Reworking a nanobody against a bacterial rhodanese domain protein, one variant at a time

The target is a rhodanese domain-containing protein from a Vulcanimicrobiota bacterium, and the sequence used may be only one domain of it. The binder is a nanobody of 120 residues. Every structure here is modelled, and each effect is read from how well a prediction model rates the interface, so nothing below is a laboratory measurement. Residues are numbered sequentially along each chain as shown.

The target sequence is: MPRTSITAEELRNAAPNSVTLIDVRAKPDKQQLRGARRYDPEKLMKAEELDLPLPHDGPLVLYCGHGNSSAKLAERFRDAGFLNALYLEGGYAAAEEAGLPLEELSQEQPIPGEPDAGIKRI

The starting nanobody is: QVQLVESGGGLVQAGGSLRLSCAASGSTISDYVVGWYRQAPGKQREVVATSNYRGRTYYADSVKGRFTISRDNDKNTVDLQMNNLKPEDTADYYCRAQRLVTGGIWVDYWGQGTQVTVSS

The two are predicted to dock like this:
Amino acid sequence: MPRTSITAEELRNAAPNSVTLIDVRAKPDKQQLRGARRYDPEKLMKAEELDLPLPHDGPLVLYCGHGNSSAKLAERFRDAGFLNALYLEGGYAAAEEAGLPLEELSQEQPIPGEPDAGIKRI
Amino acid sequence: QVQLVESGGGLVQAGGSLRLSCAASGSTISDYVVGWYRQAPGKQREVVATSNYRGRTYYADSVKGRFTISRDNDKNTVDLQMNNLKPEDTADYYCRAQRLVTGGIWVDYWGQGTQVTVSS
Repeated sequence: MPRTSITAEELRNAAPNSVTLIDVRAKPDKQQLRGARRYDPEKLMKAEELDLPLPHDGPLVLYCGHGNSSAKLAERFRDAGFLNALYLEGGYAAAEEAGLPLEELSQEQPIPGEPDAGIKRI
Repeated sequence: QVQLVESGGGLVQAGGSLRLSCAASGSTISDYVVGWYRQAPGKQREVVATSNYRGRTYYADSVKGRFTISRDNDKNTVDLQMNNLKPEDTADYYCRAQRLVTGGIWVDYWGQGTQVTVSS
């Protein structure tokens, strides 16, 4: 049975840049995991399509604060064609405890179909 | 360890069809995300279609509606039906199988490829 989650220890031991980190915390404080792309979890859950500029051919690791909401979003990502999507067990809290590298929050990424983002595609 | 062998490539006229097959050996692919990738001369390798064990699929926009990925766990194969082929589909096509294992290790197997040429 294929895995749907990764532990913070496993993520810390993974090869550098071998995963794409997705921060889906609703109310992040000042920091994120280094290199993470940030998306609003409520907008992700409400979007009709997850047409995101993320790789479909590599592992995506979604994390929330403590792991619960990222599991549901990871399943939604897999249903939308990101078939290697996983969630981080224990979320940001577990990653911080495990000593994963941190950085200041990046800009939240837009989700296609938001107001003022409706460019038609050919 | 998994070994992947592609077959079914060849020369076809635009508008035609081909069916590629990837035979896996050494282990079942039932727990893998499997897929087809392609690389045209002078370009980077790109994903074409992928499939997981629950039947979820992904298709690149350039092939949606024309290509269909299917897996057969009994034969341990993954196939790509390519319809309405275009010259821009000309490439080497590669089979890939991916799985996350214990310890955070991402196992990643590639076949040697099969050539598809679509003449105009």

In the starting model, all three loops of the nanobody touch the target. From CDR1, Val33 rests on the target's Leu83 and Asn84. From CDR2, Tyr53 covers the target's Pro2, Arg56 forms a salt bridge with Asp79, and Tyr58 sits against His56 and Gly81 with a hydrogen bond to His56. CDR3 does the most. The side chains of Arg96 and Gln98 hydrogen-bond to the backbone of the target's Asp57, and Gln98 also reaches Asn84. Leu100 lies on Arg3 and Ile6, Trp106 covers Pro59, Asn84 and Leu86, and the backbones of Val101 and Gly103 hydrogen-bond to Arg3 and Glu10. Framework Tyr37 adds a contact with Asp57. Each variant below is built on the running best, which at first is this design.

The first variant makes four swaps: aspartate 31 to valine, tyrosine 53 to phenylalanine, tyrosine 58 to lysine and glycine 103 to aspartate. The predicted effect is strongly negative, and the running best stays as it is. The model no longer settles on a way for the nanobody to sit, so no new contacts can be read. At stake are Tyr53 on the target's Pro2, Tyr58 on His56 and Gly81, and the backbone bond from Gly103 to Glu10; Asp31 was only grazing Met1 and Pro2. One likely contributor is Asp103, which would bring a negative charge towards the target's own Glu10, but the four swaps cannot be separated.

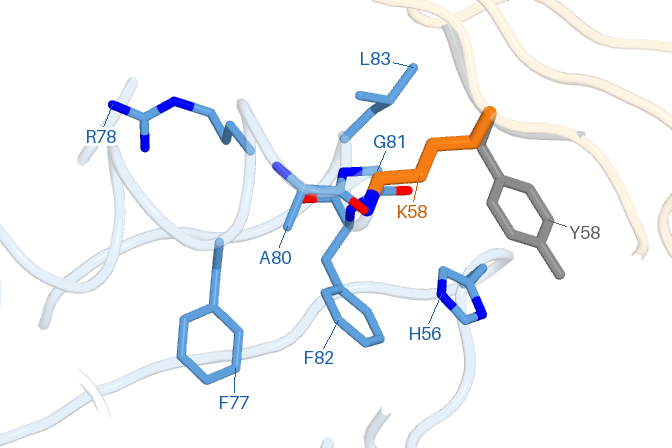
Tyrosine 58 to lysine, laid onto the earlier design's pose, with the old side chain in gray, the new one in orange and target residues including His56, Gly81 and Leu83 in blue. Only one of the repeated predictions is pictured each time, with dashes for its possible hydrogen bonds; some don't hold up in repeat predictions, and the text doesn't count them.

The next variant pairs tyrosine 58 to histidine with arginine 96 to histidine. It is a much poorer predicted binder and is set aside. Before the swaps, Tyr58 covers the target's His56 and Gly81, and the Arg96 side chain hydrogen-bonds to the backbone of Asp57. Afterwards neither contact can be placed with any certainty. Histidine is smaller than either residue it replaces, which may leave both contacts short, though the pair was tried only together.

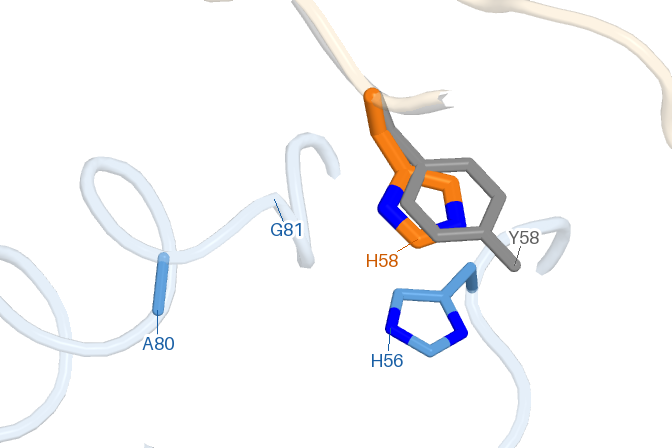
Tyrosine 58 to histidine, laid onto the earlier design's pose, beside the target's His56, Ala80 and Gly81.

A single swap follows, tyrosine 53 to tryptophan in CDR2. The predicted effect is positive, by a plain margin, and this variant becomes the running best. Residue 53 keeps its place over the target's Pro2, now with a larger aromatic surface, and its neighbour Asn52 gains a contact with Leu83. The extra ring area against proline probably helps, and because nothing else changed, the gain belongs to this swap.

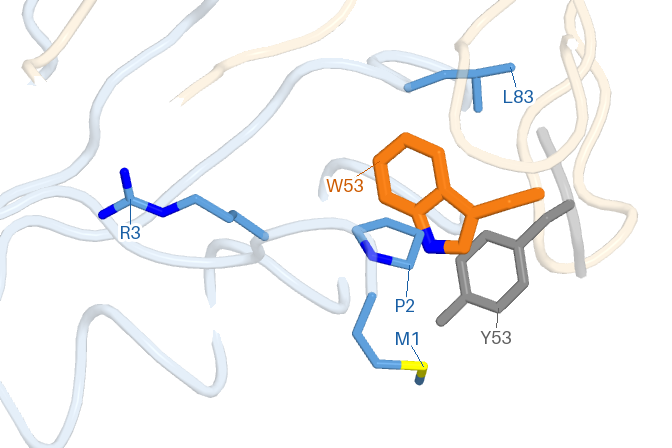
Tyrosine 53 to tryptophan, with the target's Met1, Pro2, Arg3 and Leu83.

Now CDR2 takes three swaps, asparagine 52 to lysine, arginine 54 to glycine and threonine 57 to serine, and CDR3 takes one, glycine 104 to glutamine. This is a far poorer predicted binder than the running best, which is kept. Asn52 had been resting on the target's Leu83, while Arg54 had no lasting contact, and Thr57 and Gly104 made only light ones. With the swaps in place, the predicted arrangement becomes unreliable. A charged lysine is a poor match for a greasy leucine, which may be part of the trouble, but the loss cannot be assigned to any one swap.

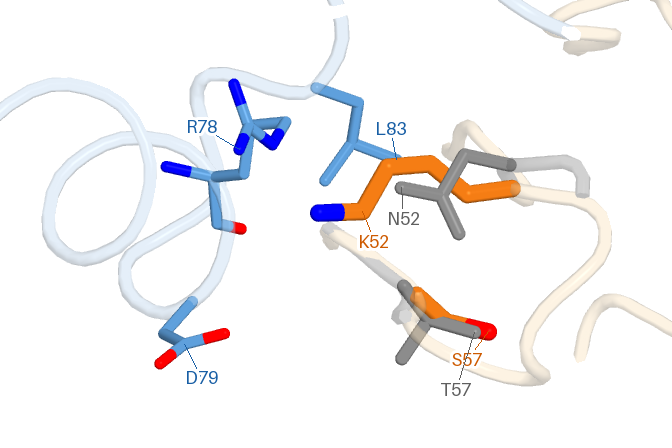
Asparagine 52 to lysine and threonine 57 to serine, laid onto the earlier design's pose, near the target's Arg78, Asp79 and Leu83.

Four positions change in the following variant: aspartate 31 to methionine, serine 51 to valine, glycine 103 to leucine and glycine 104 to proline. The predicted effect is negative, and large; the running best is unchanged. Asp31 had been lying against the target's Pro2, and the backbone of Gly103 had been bonded to Glu10, while Ser51 and Gly104 contributed little. None of this survives as a dependable model. Leucine and proline both allow the chain less freedom than glycine, so this part of CDR3 may no longer be able to take its earlier shape.

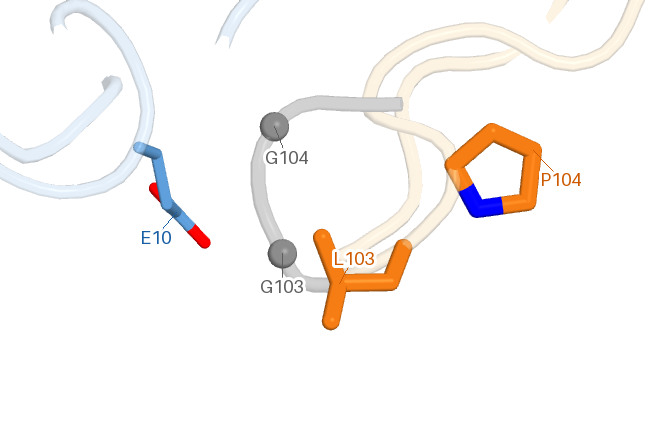
Glycine 103 to leucine and glycine 104 to proline, with the target's Glu10.

Two swaps come next, tyrosine 58 to leucine and glycine 103 to tyrosine. Again the result is a much poorer predicted binder, and it is not carried forward. Tyr58 had covered the target's His56 and Gly81, and Gly103 had held Glu10 through its backbone. The variant's own placement is too uncertain to show what replaces them. Leucine has neither the aromatic ring nor the hydroxyl of tyrosine, a plausible reason for weaker contact at His56, though the swap at 103 may matter as much.

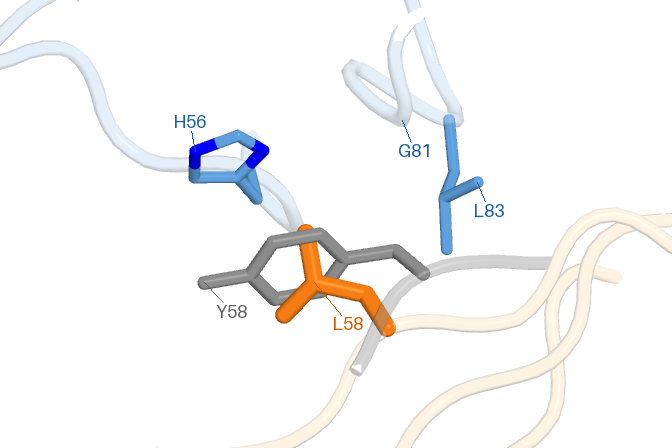
Tyrosine 58 to leucine, with the target's His56, Gly81 and Leu83.

The variant after that combines arginine 54 to glutamate, arginine 56 to tyrosine, glutamine 98 to glutamate and threonine 102 to serine. It is a better predicted binder, by a plain margin, and becomes the running best. Residue 54, idle as arginine, now forms a salt bridge with the target's Arg78, although it also comes near the like-charged Glu75. Tyr56 gives up the old salt bridge with Asp79 but lies across Glu75, Arg78 and Asp79 and hydrogen-bonds to Glu75. Glu98 keeps its bond to Asn84 and loses the one to the backbone of Asp57, while residue 102 still makes only slight contact. The new pairing of opposite charges at Arg78 is a reasonable explanation, but the four swaps share the credit.

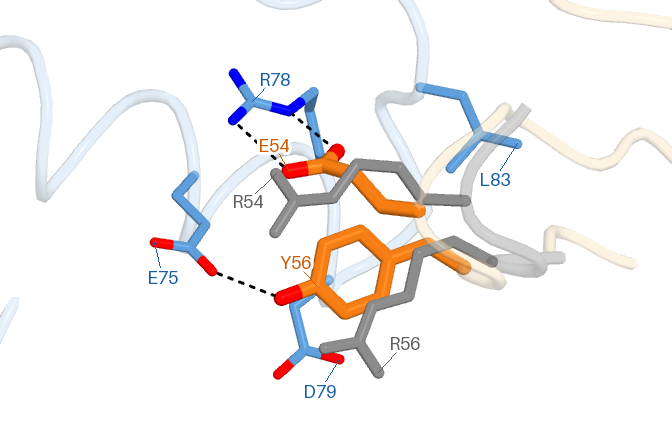
Arginine 56 to tyrosine and arginine 54 to glutamate, with the target's Glu75, Arg78, Asp79 and Leu83.

Two CDR3 swaps are tested together, valine 101 to arginine and tryptophan 106 to isoleucine. The predicted effect is heavily negative, so the running best stands. Trp106 had been spread over the target's Pro59, Asn84 and Leu86, while Val101 lightly touched Arg3 and Glu10. No trustworthy interface remains to compare. Isoleucine is much smaller than tryptophan and has no aromatic face, so it probably cannot cover the same patch; the share owed to Arg101 is unknown.

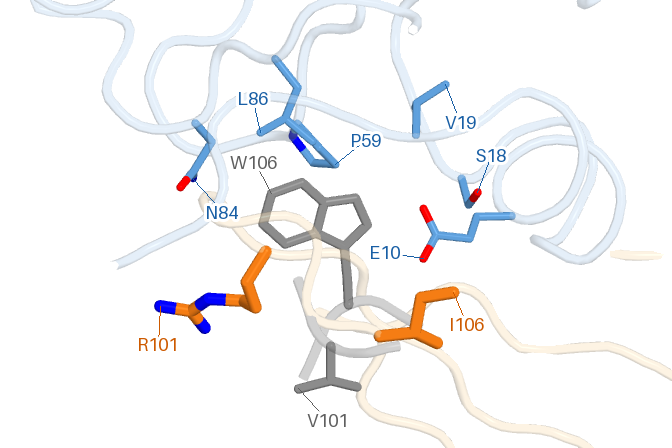
Tryptophan 106 to isoleucine and valine 101 to arginine, with target residues including Glu10, Pro59, Asn84 and Leu86.

Another variant changes aspartate 31 to glycine, threonine 50 to asparagine, asparagine 52 to serine and tyrosine 58 to lysine. Compared with the running best, it is a far poorer predicted binder and is dropped. Asp31 had been hydrogen-bonding to the backbone of the target's Met1 and touching Pro2, Asn52 had rested on Leu83, and Tyr58 had covered His56, Gly81 and Leu83. The model cannot say with assurance where these positions go. Glycine has no side chain with which to replace aspartate's contacts, which may be one cause among several.

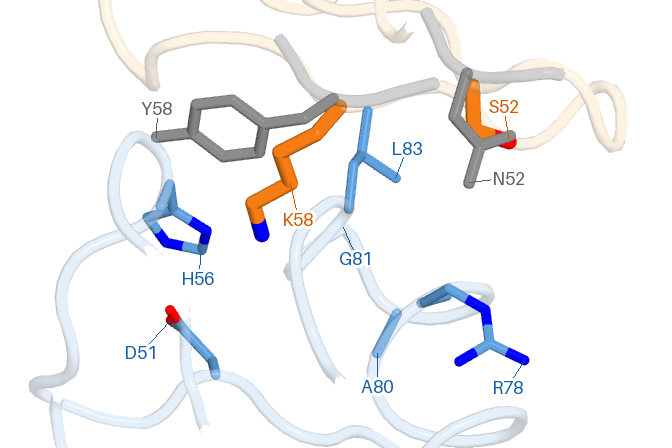
Tyrosine 58 to lysine and asparagine 52 to serine, with target residues including His56, Gly81 and Leu83.

Serine 51 to glycine, tyrosine 56 to glutamine, tyrosine 58 to phenylalanine and leucine 100 to glutamate make up the next variant. The predicted effect is negative and large, and the running best is retained. Tyr56 had been engaged with Glu75, Arg78 and Asp79 of the target, Tyr58 with His56, Gly81 and Leu83, and Leu100 with Arg3 and Ile6; Ser51 was marginal. These contacts cannot be traced into the variant. Putting a charged glutamate where leucine met Ile6 is a likely cost, but not one that can be isolated here.

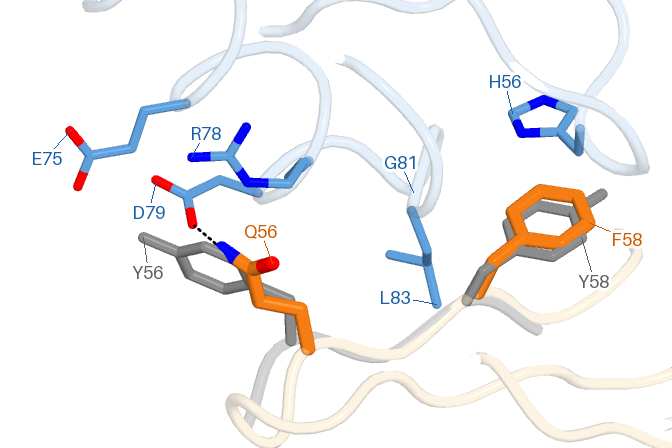
Tyrosine 56 to glutamine and tyrosine 58 to phenylalanine, with target residues including His56, Glu75, Arg78 and Gly81.

One swap stands alone in the variant that follows, aspartate 31 to tyrosine. It is a much poorer predicted binder, and the running best remains in place. Asp31 had been hydrogen-bonding to the backbone of the target's Met1 and lying against Met1 and Pro2. With tyrosine there, the whole placement becomes doubtful. Tyrosine is bulkier and lacks the negative charge, and either difference could be responsible. The loss itself can be pinned on this position.

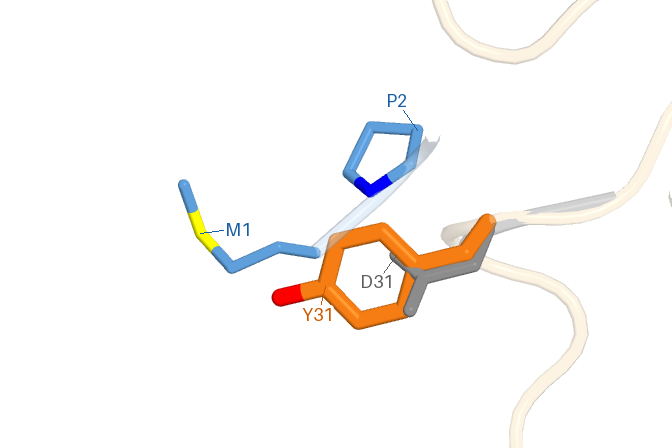
Aspartate 31 to tyrosine, laid onto the earlier design's pose, beside the target's Met1 and Pro2.

Next come tryptophan 53 to tyrosine, glutamate 54 to aspartate, tyrosine 56 to lysine and glutamate 98 to glutamine. The predicted effect is negative, plainly but less severely than in many variants above, and the running best holds. This time the contacts can be read. Tyr53 still covers the target's Pro2. Asp54 loses Arg78 altogether, perhaps because its side chain is shorter than glutamate's. Lys56 forms a salt bridge with Asp79 but no longer bonds to Glu75, and Gln98 bonds to Asn84 and the backbone of Asp57. The blame is shared among the four.

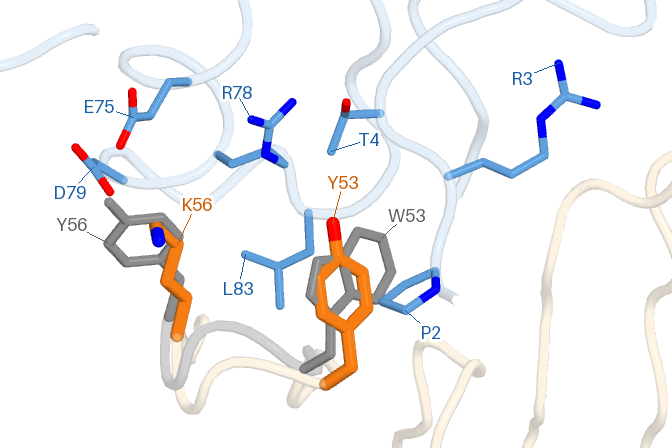
Tyrosine 56 to lysine and tryptophan 53 to tyrosine, with target residues including Pro2, Glu75, Arg78 and Asp79.

Asparagine 52 to aspartate is tried by itself. Despite its small size, this swap gives a far poorer predicted binder, and it is not kept. Asn52 had rested on the target's Leu83; Asp52 turns to a salt bridge with Arg78 instead. Glu54 then loses its packing against Arg78, and Asp31 its packing against Met1, while Leu100 gains Leu86. A second acid near Arg78 may simply compete with Glu54, yet the listed contacts do not fully explain so large a drop.

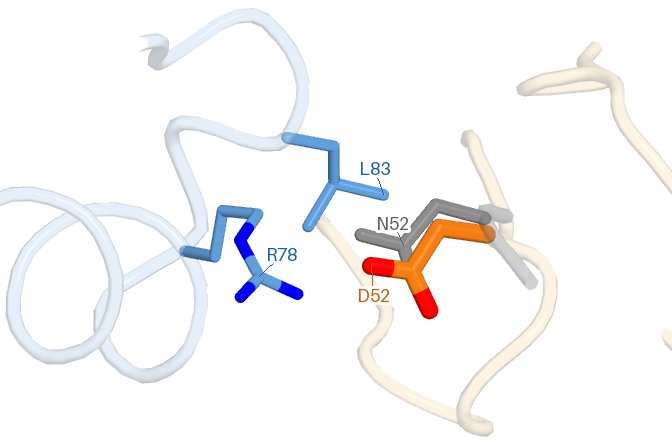
Asparagine 52 to aspartate, with the target's Arg78 and Leu83.

Position 52 changes again, asparagine to isoleucine, along with tyrosine 56 to methionine. The predicted effect is sharply negative and the running best is untouched. Asn52's contact with the target's Leu83 and Tyr56's hold on Glu75, Arg78 and Asp79 both give way to an unsettled model. Methionine cannot make the hydrogen bond that tyrosine made to Glu75, which may contribute, though the effect of Ile52 is not separated from it.

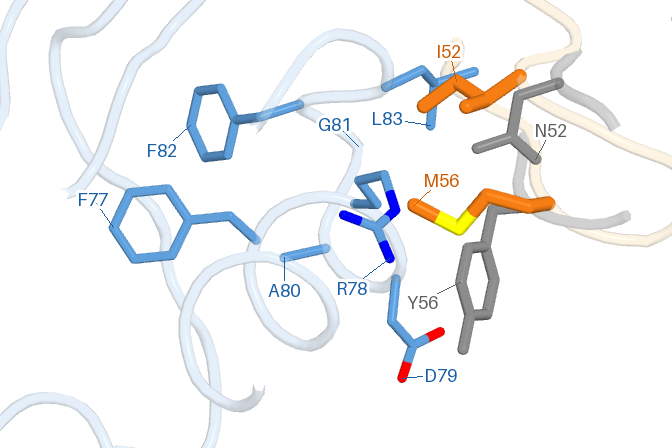
Tyrosine 56 to methionine and asparagine 52 to isoleucine, laid onto the earlier design's pose, with target residues including Arg78, Asp79 and Leu83.

In the next variant, glutamate 54 becomes tryptophan, tyrosine 56 becomes lysine, glutamate 98 becomes histidine and glycine 103 becomes asparagine. It is a far poorer predicted binder than the running best, which continues. Glu54 had paired with the target's Arg78, Tyr56 had bonded to Glu75, Glu98 had bonded to Asn84, and the backbone of Gly103 had held Glu10. The model offers no reliable substitute for any of them. Uncharged tryptophan cannot form a salt bridge with Arg78, one probable loss among four changes.

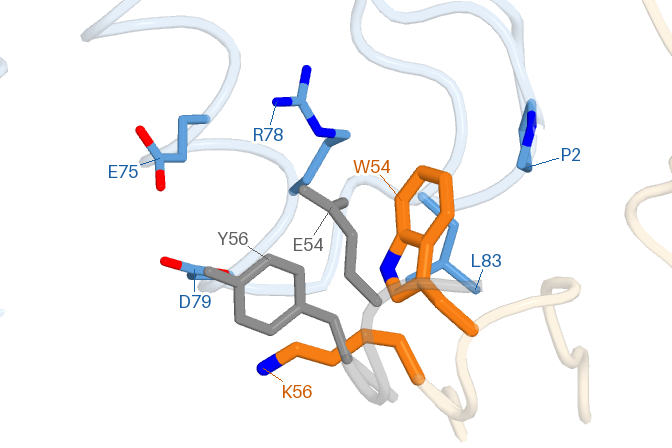
Tyrosine 56 to lysine and glutamate 54 to tryptophan, with the target's Pro2, Glu75, Arg78, Asp79 and Leu83.

Valine 33 to isoleucine is combined with serine 102 to aspartate. The predicted effect is positive, again by a plain margin, and this variant becomes the running best. Ile33 keeps valine's contacts with the target's Leu83 and Asn84. Asp102, where serine did little, forms a salt bridge with Arg3, though it also sits near the like-charged Glu10. Elsewhere, Arg96 and Glu98 now pack against Asp57, Leu100 reaches Leu86, and Glu98 gives up its bond to Asn84. The new charge pair with Arg3 is the most visible candidate for the gain, but the swap at 33 came with it.

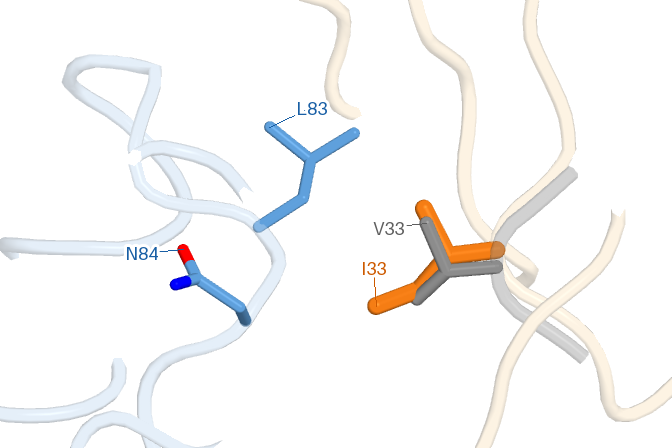
Valine 33 to isoleucine, with the target's Leu83 and Asn84.

Glycine 104 to leucine is a single swap. It is a poorer predicted binder by a plain margin, and the running best is kept. Gly104 had been hydrogen-bonding through its backbone to the target's Glu10. Leu104 instead packs against Ile6, Glu10, Leu11, Val19 and Pro59, while Ile33 loses Asn84 and Glu98 loses both its packing on Asp57 and its bond to the backbone of Gly58. More greasy contact at one point does not, it seems, repay what is lost around it.

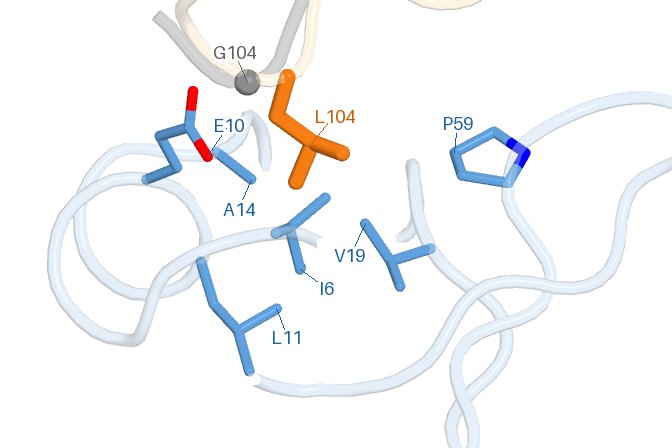
Glycine 104 to leucine, with the target's Ile6, Glu10, Leu11, Ala14, Val19 and Pro59.

The overall best is therefore the design with Ile33, Trp53, Glu54, Tyr56, Glu98 and Asp102, a far better predicted binder than the starting nanobody. Its sequence is: QVQLVESGGGLVQAGGSLRLSCAASGSTISDYIVGWYRQAPGKQREVVATSNWEGYTYYADSVKGRFTISRDNDKNTVDLQMNNLKPEDTADYYCRAERLVDGGIWVDYWGQGTQVTVSS

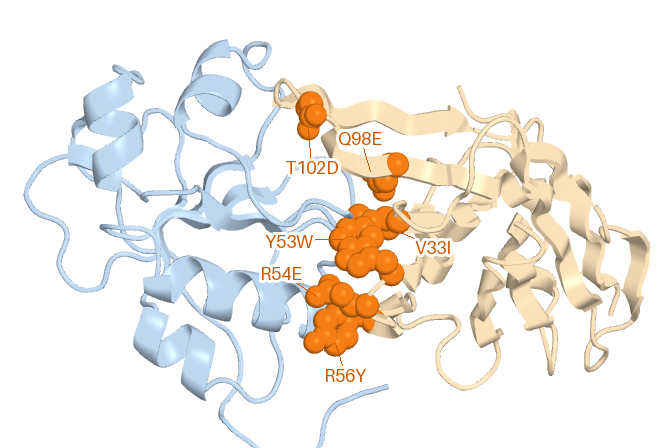
The whole final complex, with the target in pale blue, the binder in pale orange and the side chains that differ from the start as orange spheres.

What the predictions favor on this target is a mix of aromatic cover and well-placed charge. Position 53 wants a large aromatic over the target's Pro2, and tryptophan is the one choice there whose gain is isolated. Position 54 appears to want glutamate, long enough to reach Arg78, with tyrosine at 56 to meet Glu75, Arg78 and Asp79; both arrived together with other swaps, so their separate worth is uncertain. Position 102 looks suited to an acid facing Arg3, and position 33 to a branched greasy residue against Leu83, with the same caution.

Other positions are best left alone. Asp31 by the target's Met1 and Asn52 by Leu83 each fail badly when swapped singly, to tyrosine and to aspartate. Gly104 does worse as leucine. Tyr58 over His56 and Gly81, and Gly103 beside Glu10, sit in variants that fare much worse every time they are changed, though always with company. Trp106, Leu100 and Arg96 were each changed once, also in company, and are prudent to keep. The things to avoid are a smaller or non-aromatic residue in place of the key aromatics, side chains added to the glycines near Glu10, and any charge placed without regard to its neighbours, since an extra acid near Arg78 is predicted to hurt even while it forms a salt bridge.